User: A surface that mixes acidic side chains with greasy ones poses a chemical problem: a binder must cover the nonpolar parts without stranding a charge away from water. I want to see how a nanobody copes with such a site on an MmcQ-like protein from Actinomycetota.

The target: MDADALIDYCLAKPGAYLDYPFGVDVAVVKVKAPTQSSGRIFAQVALIGGVPSATLSCDPATAVTYRQLYPGVVVRGYHCPPVQQPYFNTLPLAGDVPDDDIIELADIAYDVVVAKLPKYRQRELAEATGGTASTRP

The starting nanobody: EVQLVESGGGLVQPGGSLRLSCAASGRTDSISDMGWFRQAPGQEREFVALIRWKSGITDYSDSAKGRFTISRDNAKNTVYLQMNSLKPEDTGVYFCAARRRKSVRFDYWGQGTQVTVSS

Predicted structure:
């Protein structure tokens, strides 16, 4: 899965938007409810050692699971302070991780960040557009 | 293989307006996003606004929101930045930039157009 495809996938999620708060070299995908002035980061895409790479928010248990599944490939968050490291994974977009796993991690990243919002804002996002990313059986 | 040419910069009084244009040529079908960044002397380039090429959805920095409007003319492969209620802190070089599909970063840049807001 290439970087542009991941960015497009993330941007299709309700309330998602692109920003560059860390400068021109790091594409940052944020999510906000329509009434918010600024959003929360759930995905970052940048070159790390010349390799397109993603940093994705995650719950600690799933983050550890993916780091164990892809040892030396999926790592703790690239720019994260030590206290935040359990809540992020960084992974290459060079074919080392299957596309289905990248998609799952992007869905988790969005859901984890949205879950931190007040319930009324979560409802606003669910009503905003007909995306399938937040559908649960 | 995408070229970007800005125009519309100039000197304007505080409270005034300017409209910047960015004409894209070459392989414009490869563009995913277009936007505007600005740079004051001795400062890093700062995000101003972007437009998603296919959807037309726009995003703005906090300093631009409510005063600036990015738009696109589909027929001319041209992106505009309408700047209203200009302030001295808006002074700088305004760069048009484009990000290609499959690119991580903005790879195409114009040469910039100077905007000066001075009484």
């Amino acid at each position: 899965m290439d970087a542009d495809a991941l960015i497009d996938y993330c941007l299709a999620k309700p309330g998602a938007y692109l920003d560059y708060p860390f400068g021109v070299d790091v594409a940052v995908v944020k999510v906000k409810a329509p009434t918010q002035s600024s959003g929360r980061i759930f995905a970052q895409v940048a070159l790390i050692g010349g390799v397109p790479s993603a940093t994705l928010s995650c719950d600690p248990a799933t983050a550890v699971t993916y780091r164990q599944l892809y040892p030396g490939v999926v790592v703790r968050g690239y720019h994260c302070p030590p206290v935040q490291q359990p809540y992020f994974n960084t992974l290459p977009l060079a074919g080392d991780v299957p596309d289905d796993d990248i998609i799952e991690l992007a869905d988790i990243a969005y859901d984890v960040v949205v879950a931190k919002l007040p319930k009324y804002r979560q409802r606003e996002l669910a009503e905003a557009t007909g995306g399938t990313a937040s559908t649960r059986p | 293989e995408v070229q970007l040419v800005e125009s519309g910069g100039g000197l304007v009084q505080p409270g005034g307006s300017l409209r910047l244009s960015c004409a894209a040529s070459g392989r414009t079908d490869s563009i995913s996003d277009m936007g505007w960044f600005r740079q004051a002397p001795g400062q890093e380039r700062e995000f101003v606004a972007l437009i998603r090429w296919k959807s037309g959805i726009t995003d703005y920095s906090d300093s631009a929101k409510g005063r600036f409007t990015i738009s696109r003319d589909n027929a001319k492969n041209t992106v505009y930045l309408q700047m209203n209620s200009l302030k001295p802190e808006d002074t700088g070089v305004y760069f048009c930039a484009a990000r290609r599909r499959k690119s991580v970063r903005f790879d195409y840049w114009g040469q910039g157009t100077q905007v000066t807001v001075s009484s």

Expert: The site spans helix, strand and loop, and the starting nanobody has no reliable placement on it. Every structure and effect on binding here comes from computation, not from experiment. Residues are numbered sequentially along each chain, with no antibody scheme. Each mutant is compared with the working design, the best so far.

User: What does F106Y do in CDR3?

Expert: It is predicted to be harmful. The replacement adds a hydroxyl to the ring, but neither version docks convincingly, so there are no contacts to explain the difference. Phe106 stays.

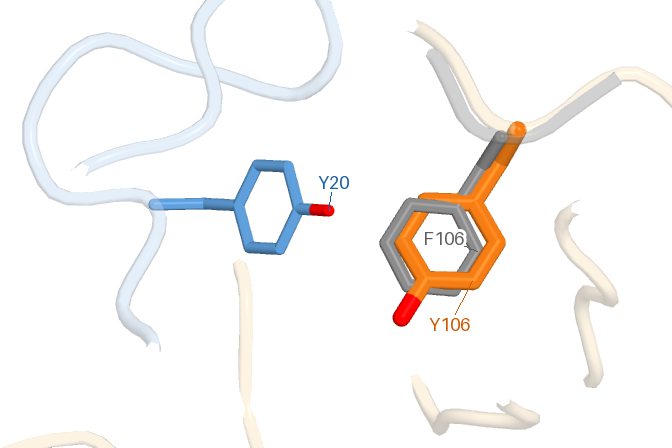
F106Y beside target Tyr20, with the old side chain gray, the new one orange and target residues blue. The close-ups each come from a single predicted structure, whose polar contacts are dashed; the discussion ignores those that don't recur across predictions.

User: And D33L, in CDR1?

Expert: This mutant is expected to be a much stronger binder. A defined complex emerges, with the new Leu33 resting against Leu18 on a target strand. Aspartate is costly to strip of water beside a hydrocarbon, whereas leucine benefits from burial, which probably explains the gain. The mutant becomes the working design.

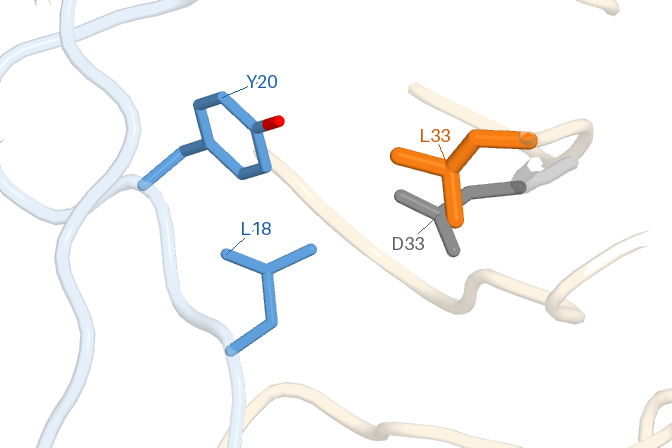
D33L with target Leu18 and Tyr20.

User: How does F106T compare with that?

Expert: It is predicted to be harmful. The binder's Phe106 lies against Tyr20 in a target loop, while threonine makes no lasting contact and the nanobody sits differently. A short, partly polar side chain probably cannot replace the ring's broad face. The working design keeps phenylalanine.

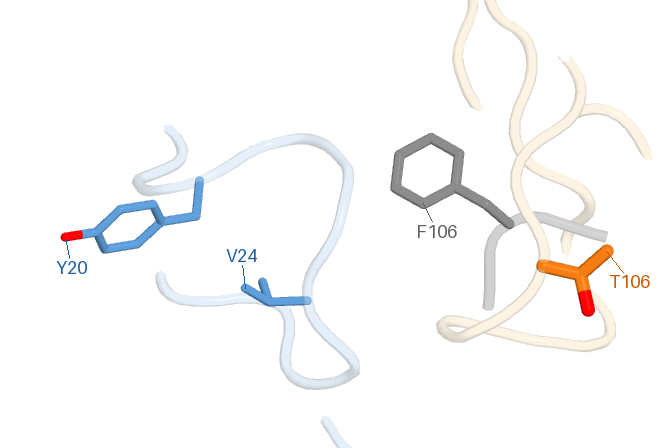
F106T with target Tyr20 and Val24.

User: What about I57W in CDR2?

Expert: A far weaker binder is expected. The binder's Ile57 only grazes Ser134 near the target's C terminus, yet with tryptophan the model finds no dependable docking. Bulk may be the problem, though such a faint contact does not explain so large a loss. Ile57 is retained.

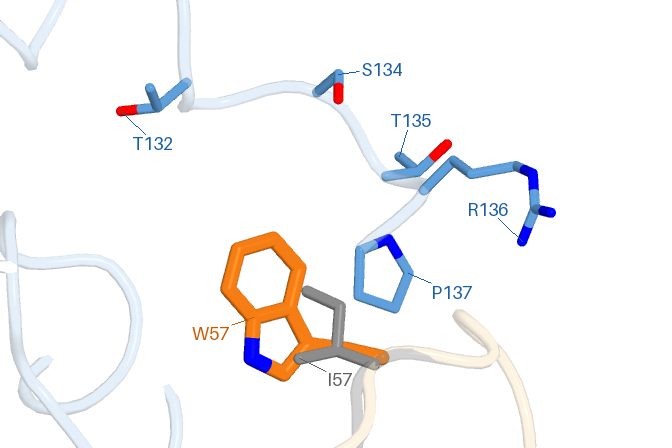
I57W with target Thr132, Ser134, Thr135, Arg136 and Pro137.

User: Back at position 106, what happens with F106M?

Expert: The replacement is predicted to be very harmful. Phenylalanine's contact with target Tyr20 gives way to an uncertain placement of the whole nanobody. Methionine is nonpolar but flexible, so greasiness alone seems insufficient. With threonine and the earlier tyrosine also faring worse, the position appears to favor a plain aromatic ring, and Phe106 remains.

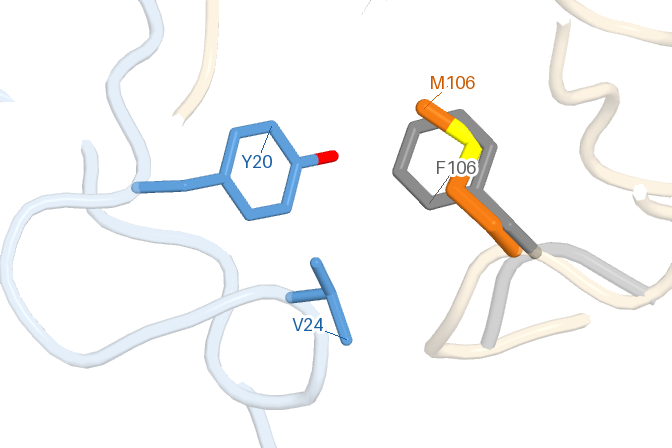
F106M with target Tyr20 and Val24.

User: How does K102R fare in CDR3?

Expert: It is expected to be a weaker binder. The binder's Lys102 leans on target Asp2 and forms a backbone hydrogen bond with Asp4. Arginine keeps the Asp2 contact and adds a salt bridge there, while the binder's Arg99 gains one with Asp4, but the backbone bond disappears. Exposed ion pairs compete with water and may not repay that loss. Lys102 stays.

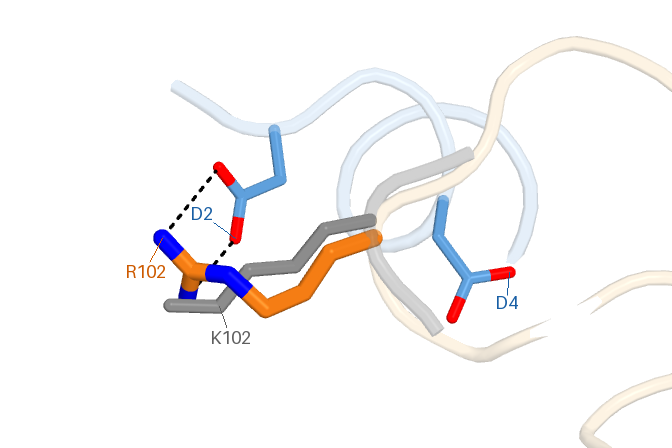
K102R with target Asp2 and Asp4.

User: What of V104N, in the same loop?

Expert: This one is predicted to be severely harmful. The binder's Val104 nestles against target Val45, Ala46, Leu47 and Pro52, and with asparagine no credible complex forms. An amide needs hydrogen-bond partners that these nonpolar side chains cannot offer, which is the likely cause. Valine is kept.

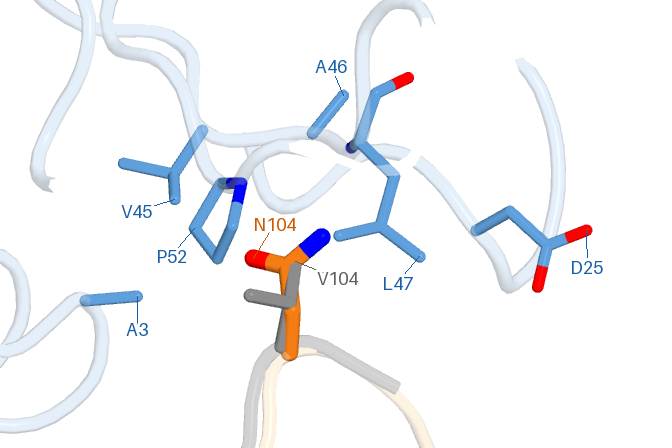
V104N with target Ala3, Asp25, Val45, Ala46, Leu47 and Pro52.

User: And R99K, also in CDR3?

Expert: It is predicted to be helpful. The binder's Arg99 only brushes target Asp4, Ile7 and Tyr20, whereas lysine forms a salt bridge with Asp4, in a helix. The binder's Lys102 stops leaning on Asp2 but keeps its backbone bond to Asp4. Since the charge is unchanged, the gain probably comes from fit: the slimmer lysine can pair with Asp4 while that bond survives. The working design now carries D33L+R99K.

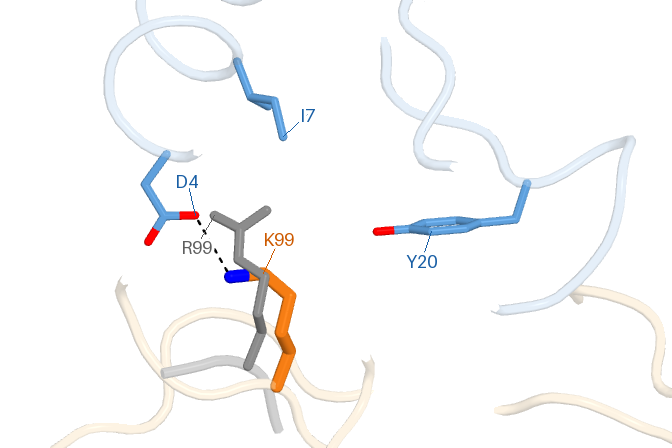
R99K with target Asp4, Ile7 and Tyr20.

User: What does V104W do on that background?

Expert: The mutant is expected to be a weaker binder. Tryptophan keeps valine's contacts with target Ala46, Leu47 and Pro52 and also reaches Ala3, Asp25 and Val45. Elsewhere, though, the binder's Leu33 loses its contact with target Leu18, its Asp59 loses a hydrogen bond to the Leu18 backbone, and its Arg105 no longer rests on Leu47. The large ring seems to pry other parts of the interface loose, so Val104 stays.

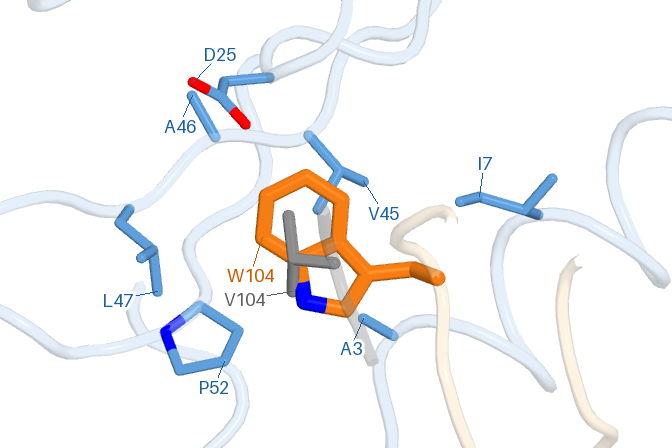
V104W with target Ala3, Ile7, Asp25, Val45, Ala46, Leu47 and Pro52.

User: How about L50K in CDR2?

Expert: It is predicted to be highly harmful. The binder's Leu50 sits against both Leu18 and Tyr20 of the target, and the lysine mutant has no trustworthy placement. Although the target is acidic nearby, this spot is largely nonpolar, and burying a charge here is probably costly. Leucine remains.

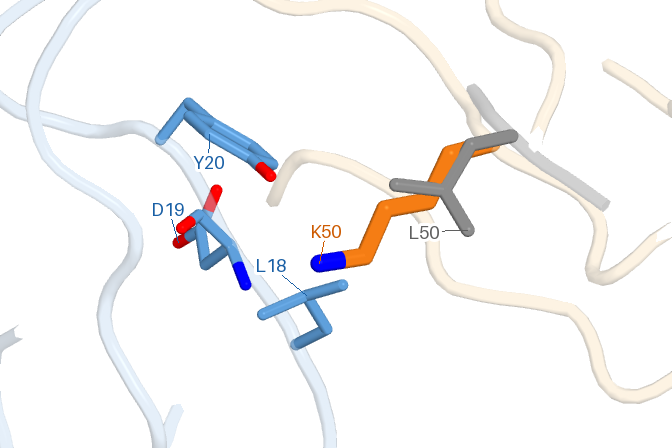
L50K laid onto the earlier design's pose, with target Leu18, Asp19 and Tyr20.

User: What is the effect of L33F?

Expert: A much weaker binder is expected. Leucine's contact with target Leu18 is lost, along with any well-defined docking. Phenylalanine is also hydrophobic, but larger and more rigid. Taken with the original aspartate, this suggests that position 33 needs a nonpolar side chain of the right size and shape. Leu33 is kept.

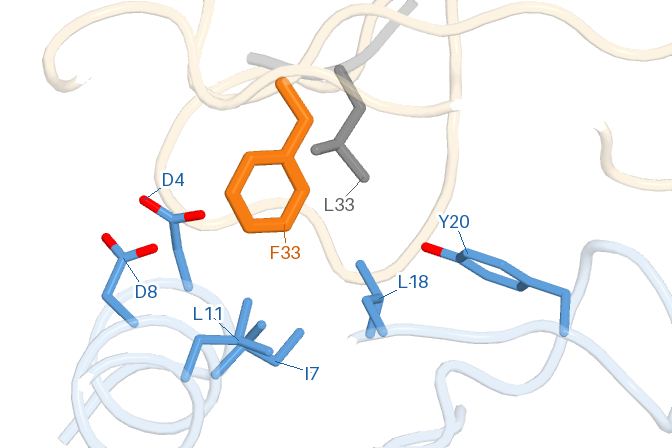
L33F with target Asp4, Ile7, Asp8, Leu11, Leu18 and Tyr20.

User: And R101P in CDR3?

Expert: The replacement is predicted to be harmless, with no clear gain. Arginine and proline alike only skim target Asp4, so the charge seems dispensable and the loop appears to tolerate proline's constraint. A close approach of like charges, binder Lys65 and target Lys32, also disappears without evident benefit. The working design keeps Arg101.

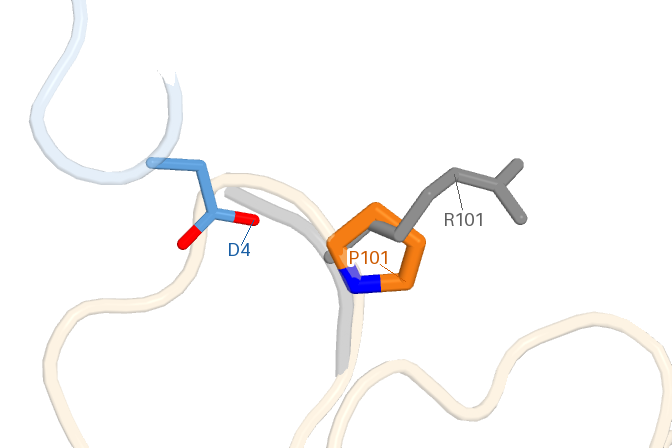
R101P with target Asp4.

User: What about R105Q, further along that loop?

Expert: This mutant is expected to bind about equally well. The binder's Arg105 forms a salt bridge with target Asp25 and lies against Leu47. Glutamine hydrogen-bonds to Asp25 and preserves the Leu47 contact, so a long side chain with a donor at its tip seems sufficient, charged or not. With nothing gained, Arg105 stays.

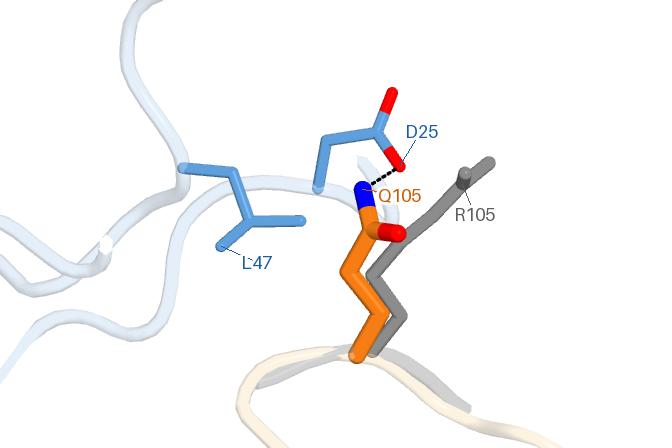
R105Q with target Asp25 and Leu47.

User: Returning to position 50, how does L50Y do?

Expert: It is predicted to be very harmful. Leucine touches target Leu18 and Tyr20, but with tyrosine the model cannot settle on a complex. Both lysine and tyrosine are longer than leucine and end in a polar group, so the space probably suits a compact hydrocarbon. Leu50 is retained.

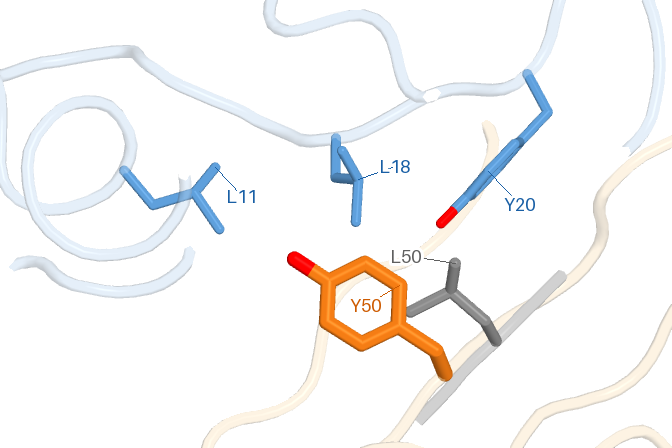
L50Y with target Leu11, Leu18 and Tyr20.

User: What does D59T do in CDR2?

Expert: Expect a far weaker binder. The binder's Asp59 hydrogen-bonds to the backbone of target Leu18 and also nestles against that residue. With threonine, the docking becomes unreliable. Its hydroxyl sits closer to the main chain and may not reproduce the carboxylate's reach or geometry. Asp59 stays.

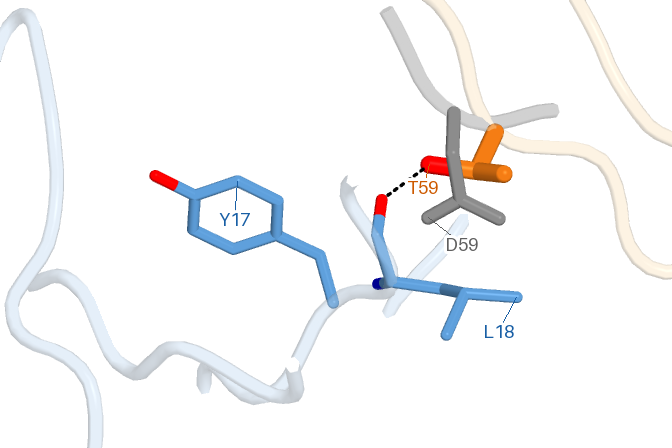
D59T with target Tyr17 and Leu18.

User: Which design comes out best overall?

Expert: The one carrying D33L+R99K. It is expected to be a much stronger binder than the starting nanobody, although its modelled interface is only moderately certain.

Its sequence: EVQLVESGGGLVQPGGSLRLSCAASGRTDSISLMGWFRQAPGQEREFVALIRWKSGITDYSDSAKGRFTISRDNAKNTVYLQMNSLKPEDTGVYFCAAKRRKSVRFDYWGQGTQVTVSS

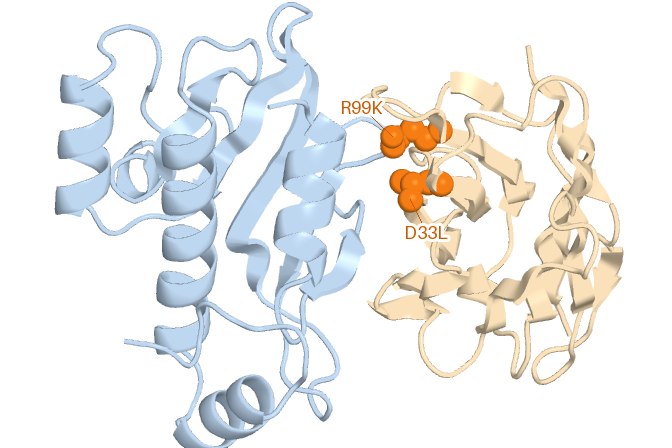
The whole final complex, with the target pale blue, the binder pale orange and the side chains that differ from the start as orange spheres.

User: So what does this target want from a binder?

Expert: The predictions favor a closely fitted nonpolar core around target Leu18 and Tyr20, with leucine at binder positions 33 and 50 and phenylalanine at 106. They also favor a small hydrophobic side chain, valine, at 104 against target Ala46, Leu47 and Pro52. The binder's framework residues Phe37, Phe47 and Trp109 extend the contact over the target loop around Tyr20 and Val24, and its Arg52 touches Leu11, though none of these is varied here.

Among polar contacts, the predictions favor binder Asp59 bonding to the target's Leu18 backbone, and lysines at 99 and 102 engaging target Asp4 through a salt bridge and a backbone hydrogen bond. Position 105 accepts arginine or glutamine opposite target Asp25, and 101 tolerates proline.

They argue against charged or polar groups in the nonpolar patches, and against bulky rings at 33, 50, 57 or 104. Extra contacts or salt bridges are best avoided when they come at the cost of the existing fit.